User: The target is a translation initiation inhibitor from Corynebacterium.

Target sequence: MVAFDSDANIVGEGDIEAQTEQVFKNLQAVVEEAGGTINNIVSTTTYLADVTDAPVVNAARARYFTGEVLPTHTVIGVVALARPQFLVEISAVAYLGDL

Starting minibinder: DRLLRAVRLLVDILKKYGKPIILVLDYIDDDEHAVLVLRIDGDAPIRPDVEELLDDLDIDYEVRVDDDGDLYIYVYV

The predicted pose of the binder on its target:
């Protein structure tokens, strides 16, 4: 997921904290619509345009993932994301089981 | 929101076929479109129901089956 709002506008250009928050909001919205919670996410892969931004992502993860078992967490520094305005992308796998 | 509606209805189909609900939340930007990718373990009987539902909702989508028979649904917003 990337920092798009519901109208496909980029949120928080140049602002890693705002982009990270929007990404987690987007992940949460999809999982909640499926009948789960963000804690149903079992795996995340975080792509950063600047790997030194990892602490910002880690702080957001601590606010959003509140369960006893946290998702796996892979952080990768990349040369560029799909668009130059994106500072962060998070791919996630959610398992909701038998809802 | 069309994306969230598609998610809800696809979950209902997964429940009908007794499939586990596994969401792969990813982003593919081929033409500046945001896309949700849903991977469904298992195969063919669920596909026609998915296509009928998404056609009825007038949602842009693509369905692919990989070499292992897993169904991938790409939802474009």

All structures and outcomes here come from computation, with nothing measured in an experiment.

What is your best estimate: does I22W strengthen, weaken or preserve binding?

Advisor: Preserves it, by this estimate. I22, on the binder's first strand, rests against target Y95, and tryptophan also reaches V93. Other contacts come and go, including the loss of a hydrogen bond from binder D26 to target S91. The parent sequence stays unchanged.

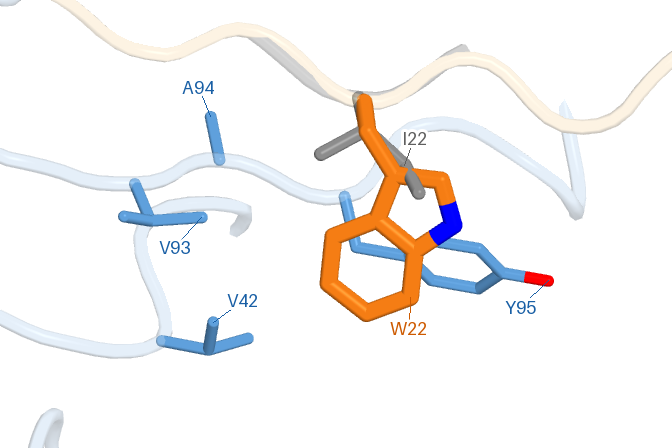
I22W beside target V93 and Y95, with the old side chain gray, the new one orange and target residues blue. Dashes in these pictures mark polar contacts in a single prediction; some don't hold up in repeat predictions, and the text doesn't count them.

User: Suppose Y27F were present. Would this be a poorer binder?

Advisor: No, it is predicted to be about as good. Either ring at this strand position nestles among target V2, F4, F86 and E89, suggesting that the hydroxyl adds little. Y27 stays.

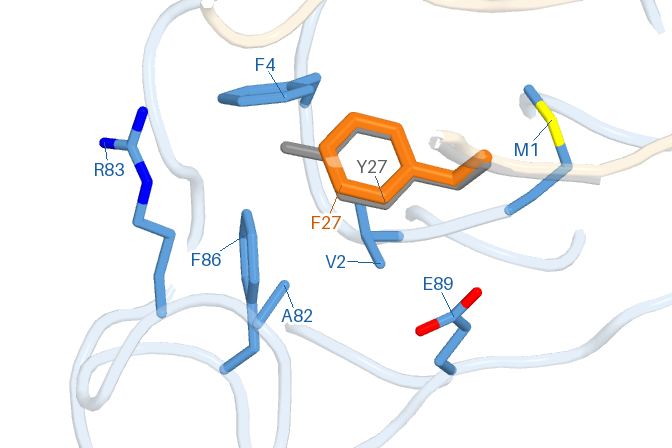
Y27F among target V2, F4, F86 and E89.

User: Is I21F likely to harm binding?

Advisor: Yes, it is predicted to be harmful. I21, on the first strand, touches target L96 and shares a backbone hydrogen bond with it. The variant cannot be placed reliably on the target, perhaps because the ring is too bulky here. I21 stays.

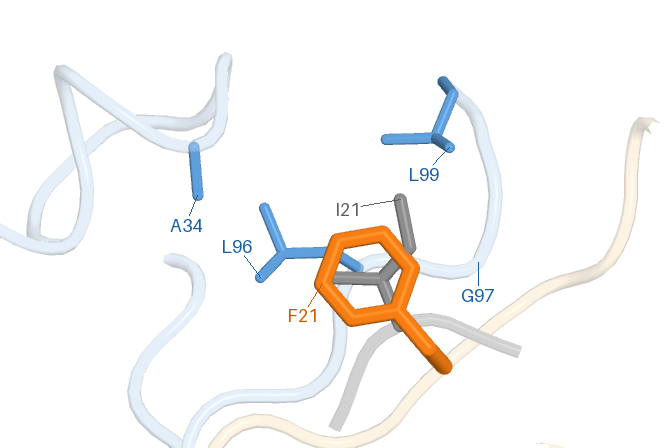
I21F near target L96, G97 and L99.

User: Would you estimate that V7I+R8V strengthens, weakens or preserves binding?

Advisor: Weakens, by this estimate. On the first helix, V7 lies against target V30, E33 and A34, while R8 forms a salt bridge with E33 and a hydrogen bond to its backbone. A valine side chain can do neither, but the variant's placement is uncertain and neither mutation is tested alone. Both are dropped.

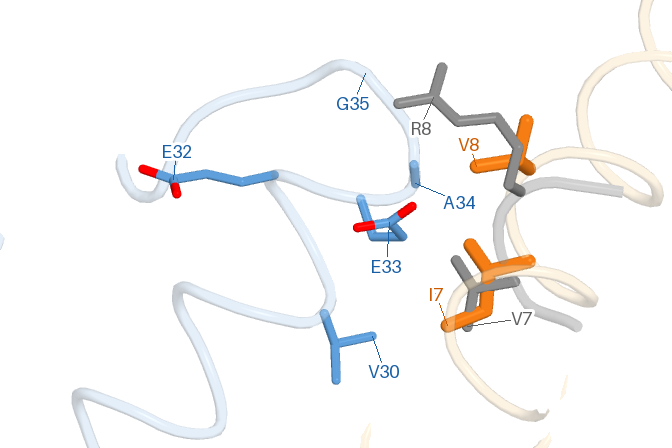
V7I+R8V beside target V30, E33 and A34.

User: With P20I+Y27H, would the binder become poorer?

Advisor: Yes, poorer in the prediction. Loop residue P20 only grazes target Y95 and G97, while Y27 occupies a largely hydrophobic patch that may suit polar histidine less. No dependable complex emerges, and either mutation could be responsible. Neither is kept.

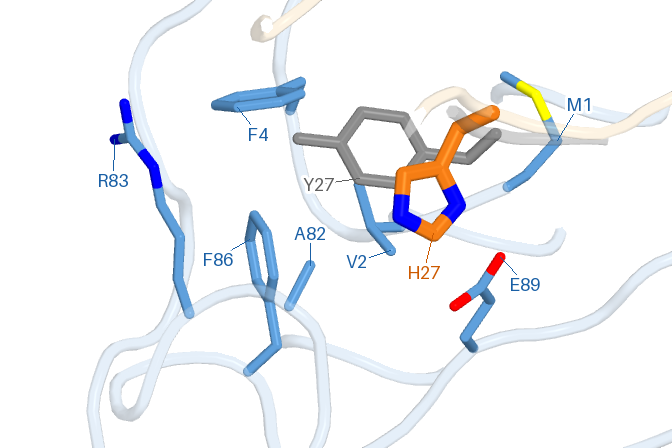
Y27H among target V2, F4, F86 and E89.

User: Is L4I+L23V likely to be harmful?

Advisor: Yes, the predicted harm is large. Helix residue L4 meets target V30 and E33, and strand residue L23 touches target L96 while pairing with the backbone of A94. Side chains that branch closer to the backbone may fit poorly, but there is no reliable structure to check, and the two effects cannot be separated. Both leucines stay.

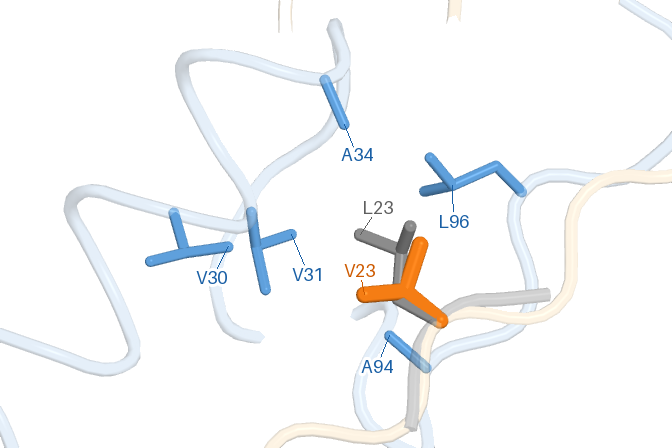
L23V near target A94 and L96.

User: Does V24I+E32D strengthen, weaken or preserve binding?

Advisor: Preserves it, as computed. On the first strand, I24 settles against target V93, which valine only brushes. On the second, D32 meets target F4 and forms a salt bridge with R83, whereas E32 has no stable partner. These added contacts bring no clear benefit, so the parent sequence stands.

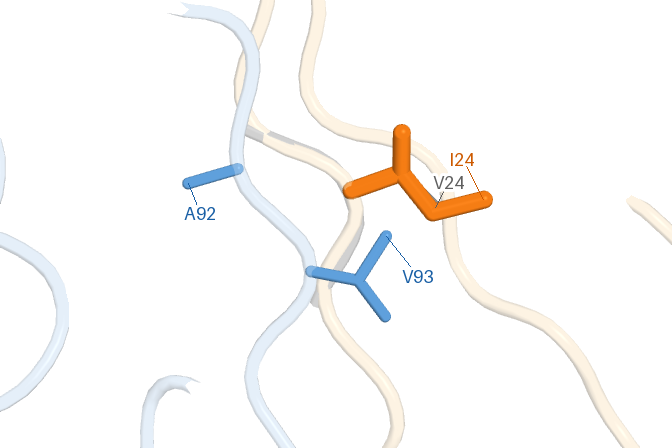
V24I beside target A92 and V93.

User: Suppose I21A were present. Would binding be poorer?

Advisor: No, it is predicted to be better. Alanine keeps the backbone hydrogen bond to target L96 but gives up the side-chain contact, and binder L14 now leans on L96. Together with I21F, this suggests that a small residue leaves room for the helix to meet the target. I21A enters the parent sequence.

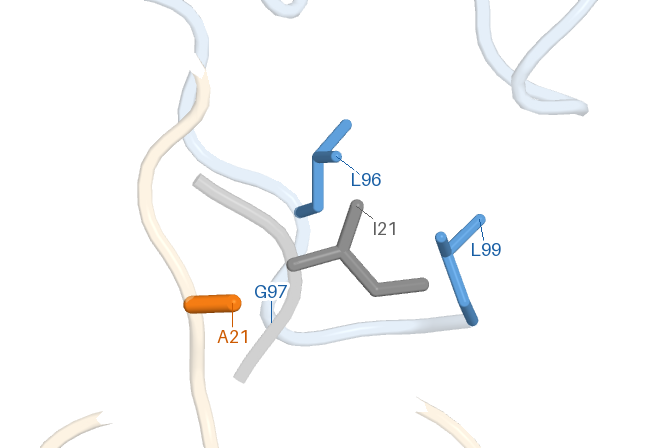
I21A beside target L96, G97 and L99.

User: Is P20L likely to hurt binding?

Advisor: Yes, it is expected to hurt greatly. In the current parent sequence, P20 rests on target Y95, while the variant has no trustworthy bound arrangement. Leucine may crowd this loop or change its shape. P20 stays.

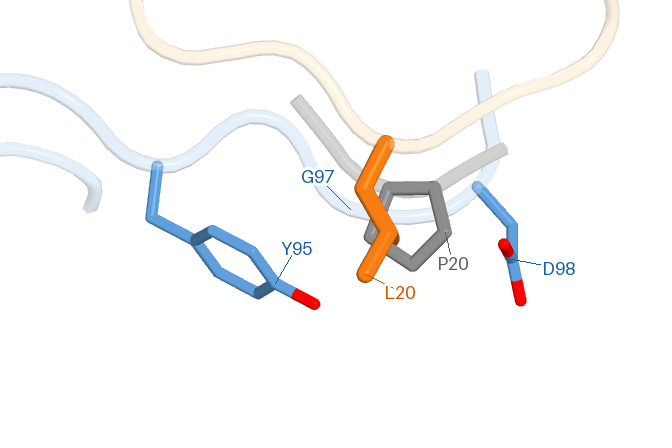
P20L near target Y95, G97 and D98.

User: What is your estimate for L14K: stronger, weaker or preserved binding?

Advisor: Stronger, by this estimate. This helix position trades hydrophobic contact with target L96 for hydrogen bonds to the backbone of G97 and L99. Lysine's long chain and terminal amine seem well suited to the carbonyls of the target's tail. L14K is carried forward.

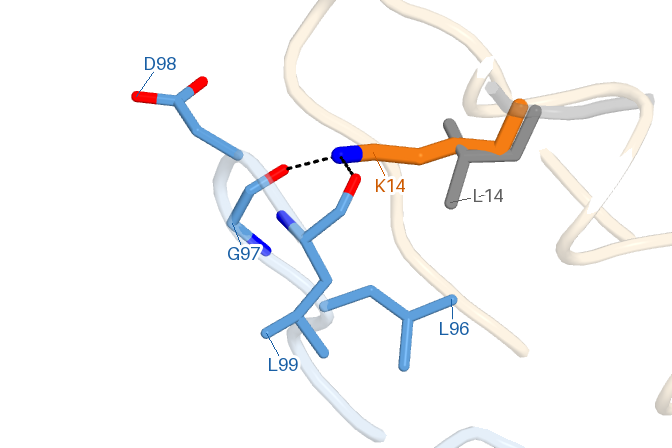
L14K beside target L96, G97 and L99.

User: Would L25I make this a poorer binder?

Advisor: No, a better one, as modelled. This strand residue still touches target L27 and V30 and keeps its backbone hydrogen bond to A92, though it loses side-chain contact there. Binder L4 also gains target A29. Isoleucine's preference for strands may help, and L25I joins the parent sequence.

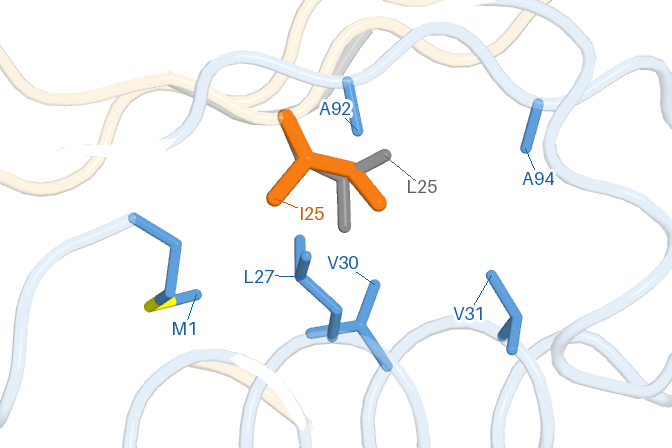
L25I among target L27, V30 and A92.

User: Is P20S+I28D likely to be harmful?

Advisor: No, it is predicted to be beneficial. Serine, like proline, only skims target Y95 and G97, and strand position 28 has no lasting target contact before or after. The contacts do not explain the gain, and neither mutation can be credited alone. Both are kept.

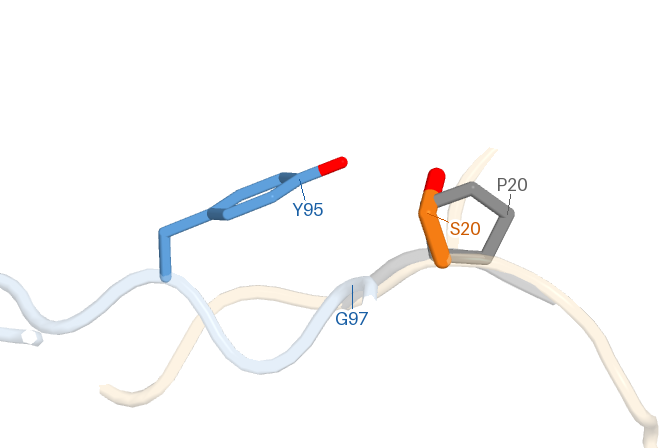
P20S near target Y95 and G97.

User: Would K14V strengthen, weaken or preserve binding?

Advisor: Weakens it greatly, by this estimate. In this parent sequence, K14 touches target L96 and hydrogen-bonds to the backbone of L96 and L99. Valine loses all of that, and binder I22 loses target V93 and Y95, although binder K15 picks up L99. As with L14K, reach and a hydrogen-bond donor appear to matter. K14 stays.

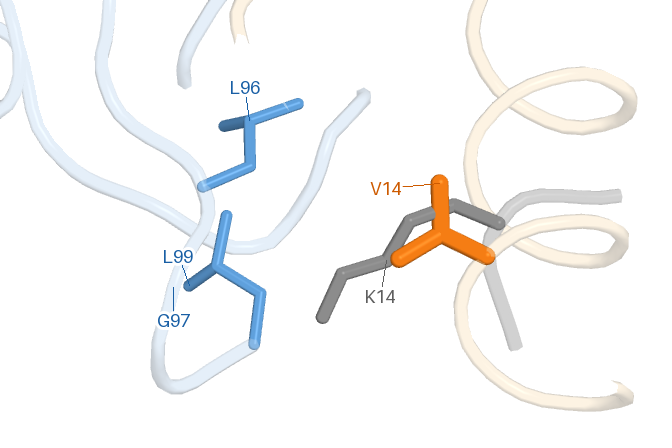
K14V near target L96, G97 and L99.

User: Suppose I25F were present. Would the binder be poorer?

Advisor: Yes, poorer according to the prediction. Phenylalanine retains isoleucine's contacts and adds packing against target V31, A92 and A94, but binder L4 loses target A29. The ring may overfill this space and nudge the helix. I25 stays.

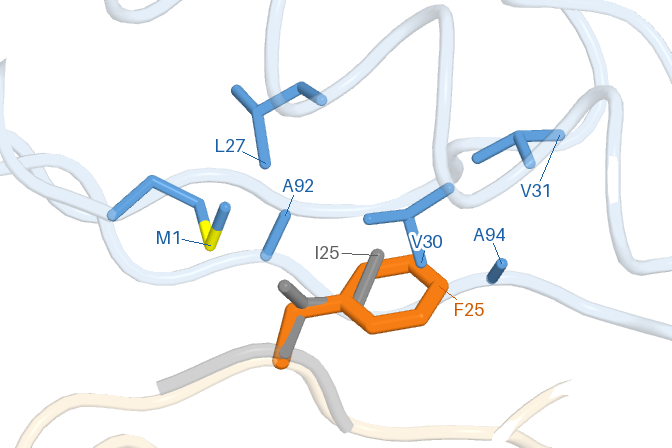
I25F among target L27, V30, V31, A92 and A94.

User: Is L38A likely to damage binding?

Advisor: Yes, the computed damage is large. L38, on the second strand, hardly reaches target L96, and alanine makes no stable contact. Yet binder V7 loses target V30, and binder I22 loses target V93 and Y95. Leucine probably supports the helix and first strand from within the binder, and it is retained.

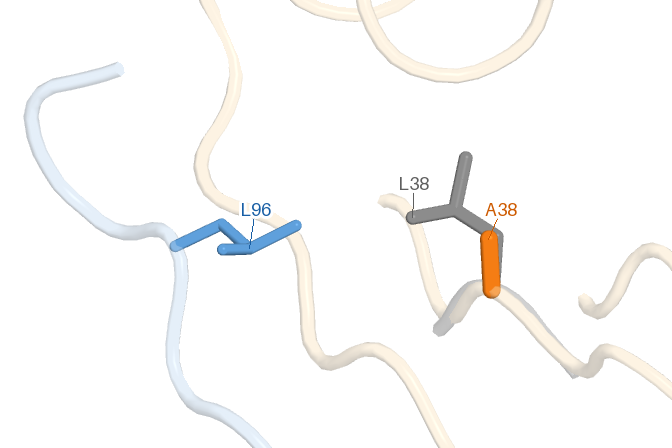
L38A near target L96.

User: By your estimate, does D1S+A34I strengthen, weaken or preserve binding?

Advisor: Strengthens, by this estimate. Binder A34, on the second strand, only brushes target F4, whereas isoleucine lies against target M1. At the binder's N-terminus, serine loses aspartate's faint contact with target S6. The new hydrophobic contact is a plausible cause, though neither mutation is isolated. Both are kept.

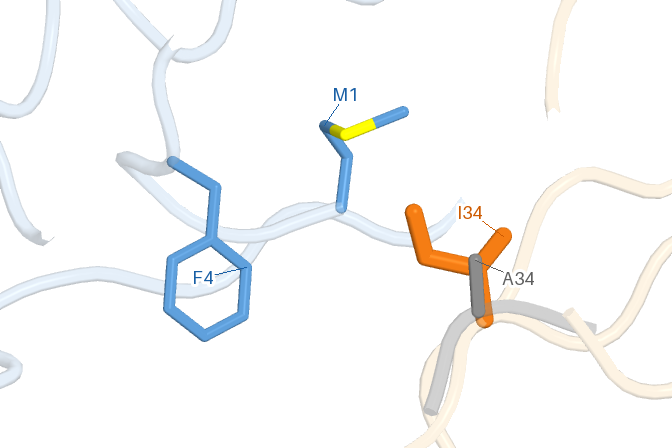
Binder A34I beside target M1 and F4.

User: Which design is best overall, and what does this target want from a binder?

Advisor: The best carries D1S+L14K+P20S+I21A+L25I+I28D+A34I. It is predicted to bind far better than the starting design, with a confidently modelled interface.

Final sequence: SRLLRAVRLLVDIKKKYGKSAILVIDYDDDDEHIVLVLRIDGDAPIRPDVEELLDDLDIDYEVRVDDDGDLYIYVYV

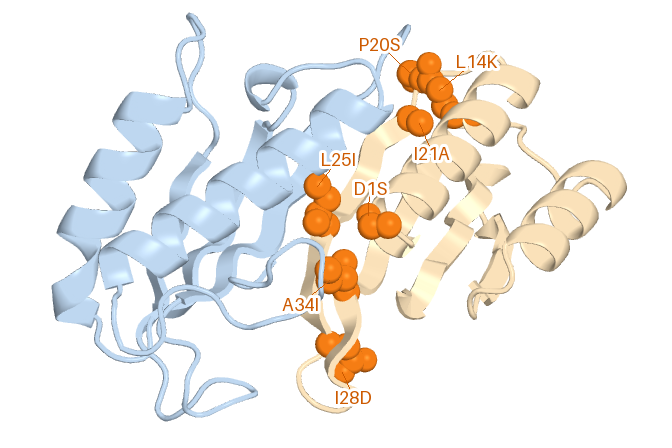
The final complex, with the target pale blue, the binder pale orange and side chains that differ from the start as orange spheres.

The predictions favor a binder strand whose positions 21, 23 and 25 pair with the backbone of target L96, A94 and A92. They prefer small alanine at 21 and isoleucine at 25, with phenylalanine unfavorable at both. Position 22 accepts isoleucine or tryptophan against target Y95, and 27 accepts tyrosine or phenylalanine against target V2 and F4.

On the helix, the favored design keeps hydrophobic L3, L4, V7 and V11 against the target helix around V30 and A34, with binder R8 forming a salt bridge to target E33. Lysine at 14 supplies hydrogen bonds to the target's tail, and binder L38 appears to brace the interface. The binder's S20 with D28, and S1 with I34, are supported only as pairs.

The predictions argue most strongly against P20L, K14V, L38A and L4I+L23V, and also against V7I+R8V and P20I+Y27H. Extra contacts alone are a poor guide here, since side chains that fit the available space seem to matter more.